Mutations in a minibinder against an HNH endonuclease motif protein

The target was an HNH endonuclease signature motif containing protein from Enterobacteriaceae.

Target sequence: MVAMKTDGIEEKELQPNIPDETTVPGKRKGSKTTVETRPDQASFAEAVRNNCYDQCVITGSRLRQRTEAAHLMEHRNGGVDHYTNGLLLRHDIHDLFDANMIAIHPVTLEVNILAEALAVDHDLAAYQGEFIKPLRKPINTDFLKHRRQVFQHRNQT

Starting binder: MVPEELLERFERLFIRLYEEHGGELNETQDEFVRYIERNYDLDDEEVLQVQERARDYLREYKRAQ

The predicted pose of the binder on its target:
Amino acid sequence: MVAMKTDGIEEKELQPNIPDETTVPGKRKGSKTTVETRPDQASFAEAVRNNCYDQCVITGSRLRQRTEAAHLMEHRNGGVDHYTNGLLLRHDIHDLFDANMIAIHPVTLEVNILAEALAVDHDLAAYQGEFIKPLRKPINTDFLKHRRQVFQHRNQT
Amino acid sequence: MVPEELLERFERLFIRLYEEHGGELNETQDEFVRYIERNYDLDDEEVLQVQERARDYLREYKRAQ
């Protein structure tokens, strides 16, 4: 009997390329001599796009002109420029995320949107309660916990 | 193109991993993708297809709970 692993697709060993936490971009001296203008930001954005399959993790938008890498935890709060601290978001969704009108559950990765926003912008209803789109490698959900705490506080006020 | 029977096996695997990780989707997805990459030669679109199917299946599974 032929195994159900598909005849046209071979099994093989693949090496994970997830860097450990000690290789946070901008702290490693392994780079060759480079201009300091924007190495961290360019590397962060590219890594986040790759990790999110170049689509907004909430809407699924793949229009590059309309998406951008968003920090889960901002630098001023201890965030770092690493893909584990990033998600690719459509610009308008990113604005809502930064305004704490959208949160992502750190355990289930479900999208939660403020009731006030849903009442005004009906298009958002399509995303309420849905899982974020797939990722290639895990994000650091501790960065999501901070955002959710702020979201829950705002939802109470 | 990923054969339907293989997609269905991945769906069941994803649910098993989801339960083993106590509903932690980030860890579930990581183990799931690592398994796929280790055992199958799928391209990025095929891996995404598999993951989307597993997410849809998980949604149905949770509704049945």

All structures and binding effects described here were computed, and none was measured.

1. The first mutant was E27A/Q29I/R59K. In helix 2, E27 had no stable target contact, while Q29 lay against target L135 and hydrogen-bonded to its backbone. R59, in helix 3, formed a salt bridge with target E130. Following these mutations, the target was predicted to be bound worse than by the starting design. K59 kept the bridge and A27 stayed free, but I29 only grazed target L109 and L135, and binder R55 left target P134. Isoleucine's side chain cannot hydrogen-bond, a plausible cause of the decline.

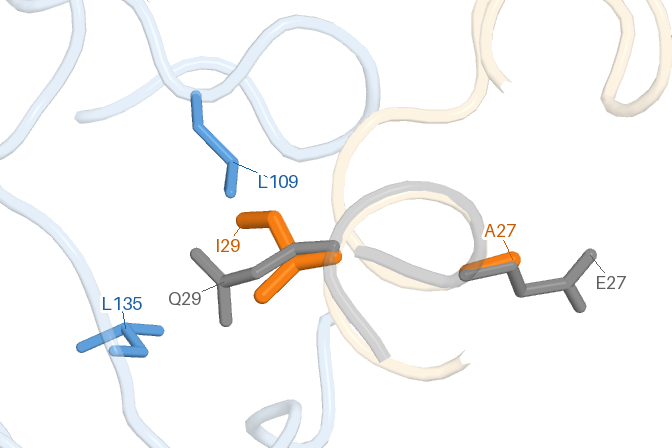
Q29I and E27A with target L109 and L135, showing old side chains in gray, new ones in orange and target residues in blue. The close-ups each come from a single predicted structure, whose polar contacts are dashed; some don't hold up in repeat predictions, and the text doesn't count them.

2. Q51L replaced a helix 3 glutamine that rested on target P134 and hydrogen-bonded to target Y53 and the L135 backbone. Introducing it lowered predicted affinity sharply, and no reliable complex was obtained. Leucine is similar in size but lacks the amide, so those hydrogen bonds probably anchored the binder.

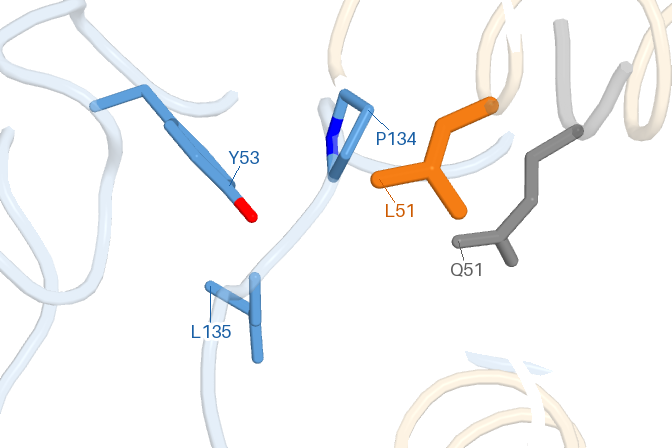
Q51L with target Y53, P134 and L135.

3. In R34F/R38D/R55W, helix 2 residue R34 had no lasting contact and R38 brushed target K12. R55, in helix 3, touched target P134 and hydrogen-bonded to the I132 backbone. For this mutant, binding was expected to fall. F34 stayed free, D38 met target K32, and W55 spread across target F131 through P134 without the hydrogen bond. Broader packing may not have compensated, though no mutation was tested alone.

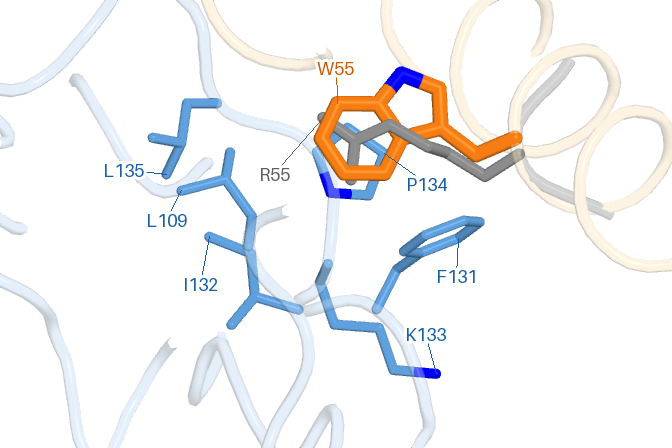
R55W with target L109 and F131 through L135.

4. D44P removed a helix 3 aspartate that formed a salt bridge with target R136. Carrying it, the binder was predicted to bind better than the starting design, and it became the running best. P44 packed against R136 in a shifted pose. Proline often suits the first turn of a helix and may have steadied helix 3 enough to outweigh the lost charge pair.

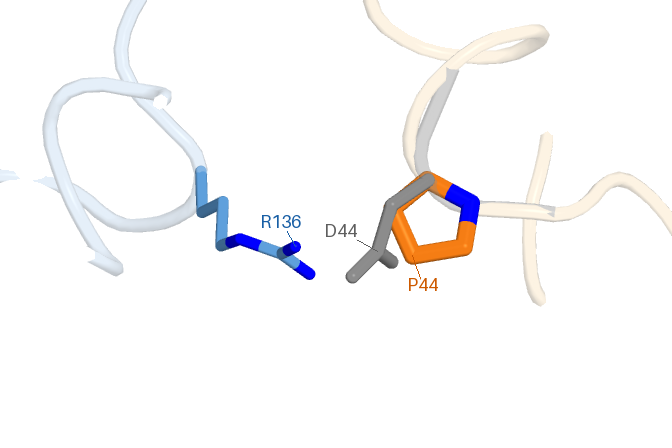
D44P with target R136.

5. Next came N26Q/V47M/R55H. In helix 2, N26 touched target P138 and T141 and hydrogen-bonded to the I139 backbone. In helix 3, V47 grazed target Y53, and R55 had contacted target I132 and P134. This variant was thought to leave the binder better able to bind, and all three mutations were carried forward. Q26 kept its hydrogen bond while packing on target L109, P138 and I139, and M47 reached Y53. H55 retained the I132 hydrogen bond and lay against target F131 and P134. Binder Q51 and R59 also gained packing, on Y53 and F131 respectively. Fuller hydrophobic contact with hydrogen bonds intact probably helped, but the credit could not be divided.

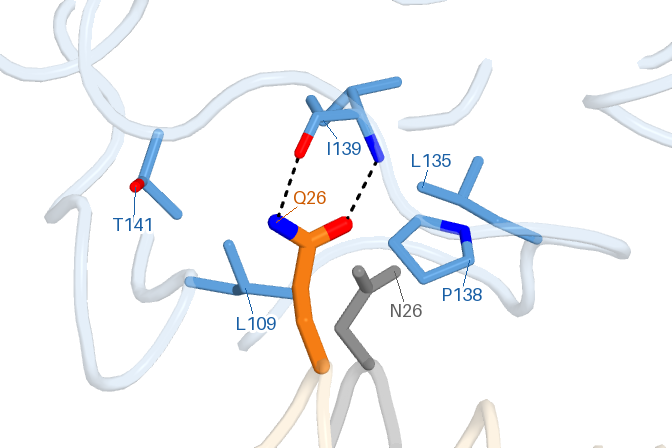
N26Q with target L109, L135, P138, I139 and T141.

6. R59K was then tested alone, at an arginine that paired with target E130 and lay against F131. In silico, it left affinity about the same and was not adopted. Lysine kept both interactions, suggesting that either long, positive side chain served.

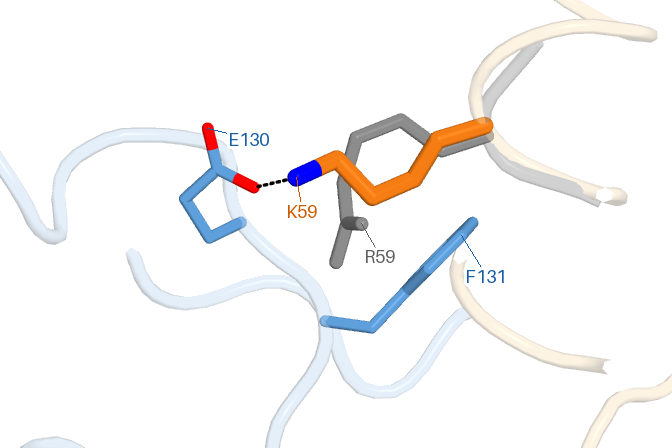
R59K with target E130 and F131.

7. Q29Y/Y35E/L42D changed the glutamine bonded to target L135, along with Y35 in helix 2 and loop residue L42, neither in steady contact. Following these mutations, the target was predicted to be bound far worse than by the running best. No dependable pose emerged. Losing the amide could have been responsible, as could disturbing the fold by charging two hydrophobic positions.

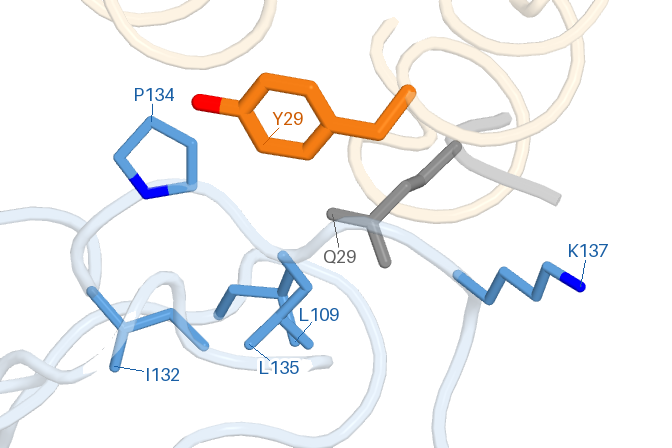
Q29Y with target L109, I132, P134, L135 and K137.

8. L58I altered a helix 3 leucine resting on target F131. Introducing it lowered predicted affinity. I58 still touched F131, as binder K62 now did, but R59 lost that contact and Q29 lost its hydrogen bond and packing with target L135. Isoleucine's branch near the backbone may have displaced the binder.

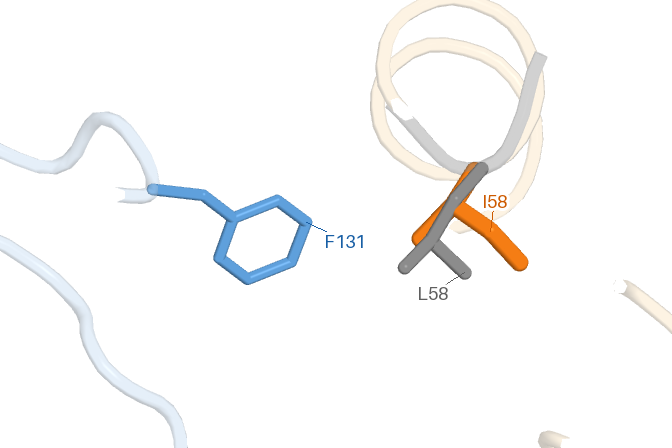
L58I with target F131.

9. K62Y replaced the helix 3 lysine paired with target E110. For this mutant, binding was expected to fall. Y62 found no stable partner, so the lost salt bridge was the likely cause.

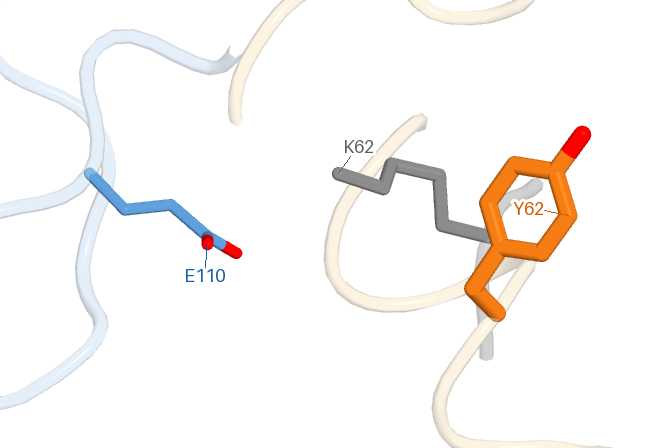
K62Y with target E110.

10. E19R reversed a charge in helix 1, at a position with no persistent target contact. Carrying it, the binder was predicted to bind like the running best, which was retained. R19 also made no contact, consistent with a site outside the interface.

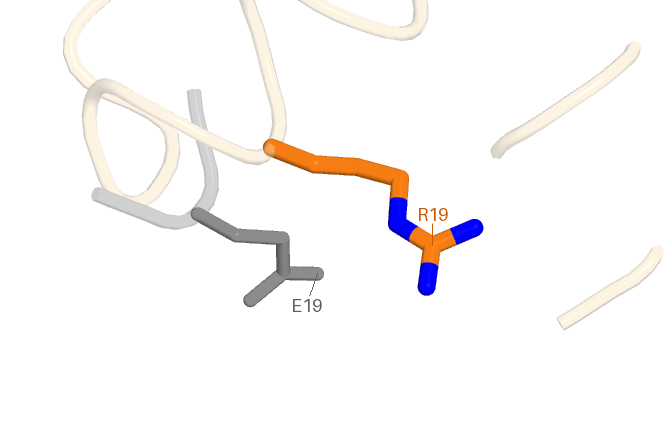
E19R, with no target residue near enough to draw.

11. Q29I/Y35F/M47V changed the glutamine on target L135, the non-contacting Y35 and the methionine on target Y53. This variant was thought to leave the binder far less able to bind. No credible complex was found. Removing the amide at 29 while shortening residue 47 may have weakened two parts of the interface at once.

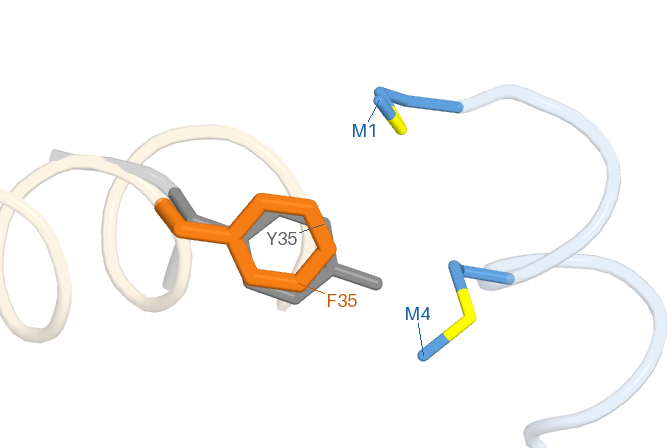
Y35F with target M1 and M4.

12. D41E lengthened an acidic loop residue that had no steady partner on the target. In silico, affinity was essentially unaltered, and the mutation was not kept. E41 preserved the charge and likewise engaged nothing.

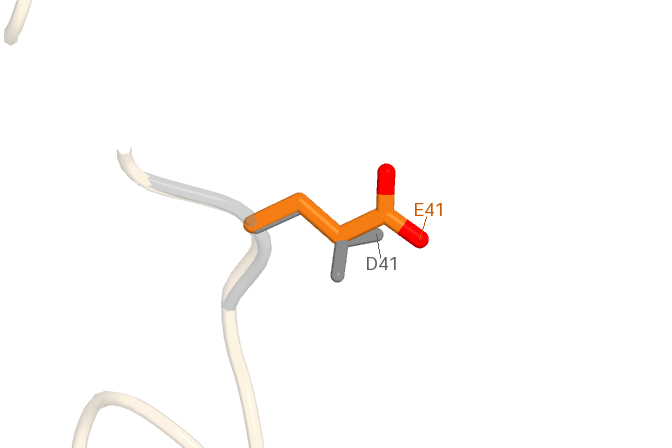
D41E, with no target residue in range.

13. R9H changed a helix 1 arginine that by then touched target D7 and formed a salt bridge with target E10. Following R9H, the target was predicted to be bound about as well as by the running best, which stayed in place. H9 held neither contact, implying that they had contributed little.

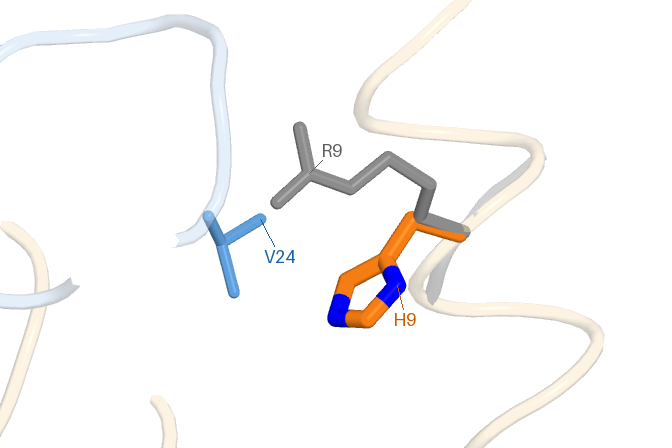
R9H with target V24.

14. M1Y/Y35W/E46R altered the N-terminus, helix 2 and helix 3, all at positions without stable contacts. Introducing them roughly preserved predicted affinity, and they were not adopted. The new residues also stayed free. Binder E45 lost a salt bridge with target R62, apparently at little net cost.

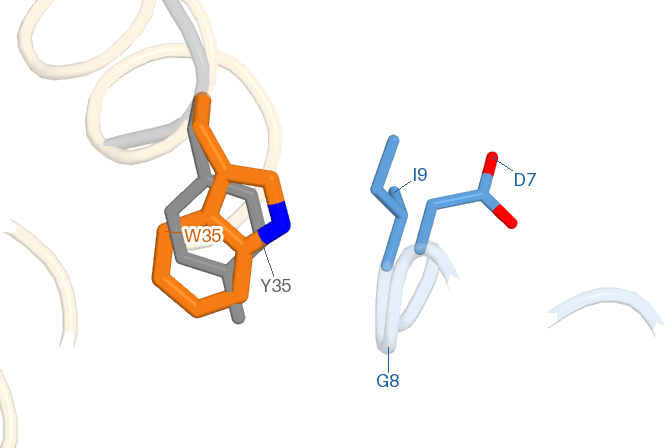
Y35W with target D7, G8 and I9.

15. L48F enlarged a helix 3 leucine packed against target Y53 and P134. For this mutant, binding was expected to fall. F48 touched target Y53 and Q55 but not P134. Binder L25 lost its backbone hydrogen bond to target V107, Q29 its packing on L135, and E45 its bridge to R62. Binder R59 gained a hydrogen bond to the F131 backbone but approached the like-charged target K133. The ring was probably too bulky to preserve the fit.

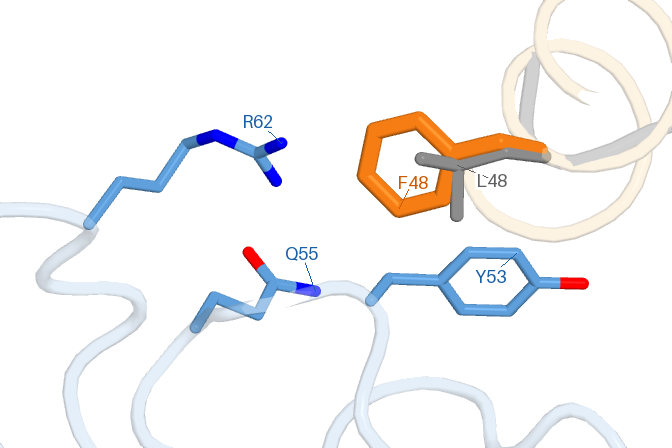
L48F with target Y53, Q55 and R62.

16. P3K/E24D/Q29E changed two loop residues, the non-contacting P3 and E24, which skimmed target V107, plus the glutamine bonded to target L135. Carrying them, the binder was predicted to bind far worse than the running best. K3 stayed free, D24 packed on V107, and E29 touched target P134 instead of L135. Charged glutamate cannot donate a hydrogen bond to a backbone carbonyl, which may explain the loss.

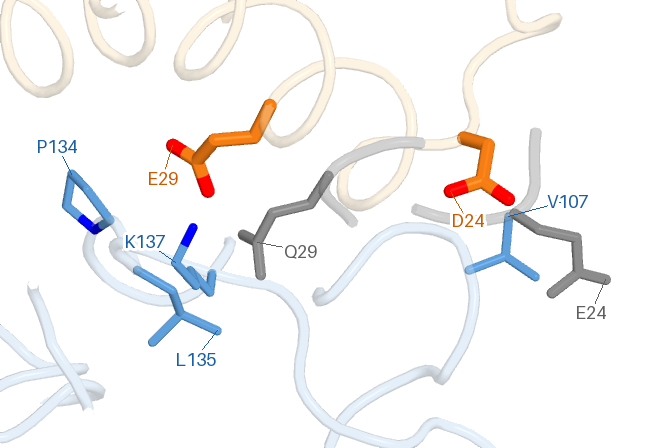
Q29E and E24D with target V107, P134, L135 and K137.

17. T28A/I36N altered two helix 2 residues without steady target contacts. This variant was thought to leave the binder better able to bind, and it became the running best. Neither new residue engaged the target. In the shifted pose, binder L48 gained packing on target Q55 and R63 paired with target E130, while L25 lost its hydrogen bond to V107 and Q26 its packing on I139. The effect seemed indirect, and the contacts did not clearly explain it.

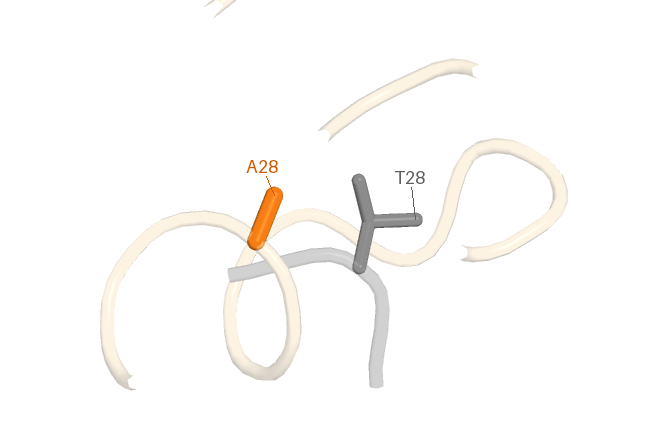
T28A, with no target residue close enough to show.

The best design overall carried N26Q/T28A/I36N/D44P/V47M/R55H. It had a confidently modelled interface and was predicted to bind far better than the starting design.

Final binder: MVPEELLERFERLFIRLYEEHGGELQEAQDEFVRYNERNYDLDPEEMLQVQERAHDYLREYKRAQ

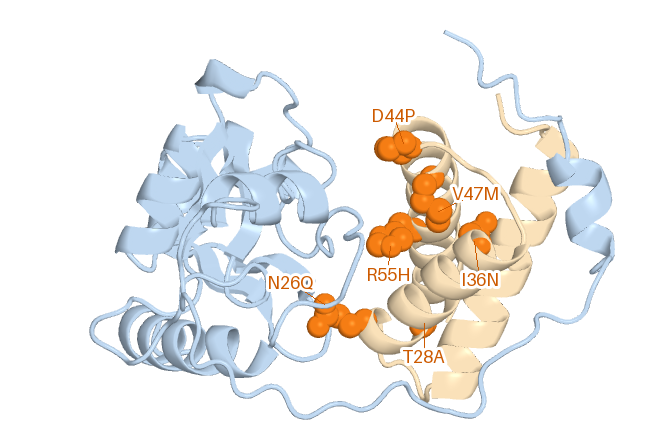
The final complex, with the target in pale blue, the binder in pale orange and side chains that differ from the start as orange spheres.

The predictions favored a binder that followed the target loop from E130 to I139, with glutamines at binder positions 26, 29 and 51 hydrogen-bonding to its backbone. Q51 had the clearest support. Every mutant that replaced Q29 also fared worse, although each carried other mutations.

Around these bonds, the favored packing came from binder L25, H55 and L58 on target F131, M47 and L48 on target Y53, and L48 and H55 on target P134. Positive residues at 59 and 62 suited target E130 and E110, and proline was preferred to aspartate at 44. Binder positions 9, 19 and 41 tolerated the substitutions tried. The predictions argued against removing the amides at 29 or 51, placing phenylalanine at 48 or isoleucine at 58, and exchanging the charge at 62 for tyrosine.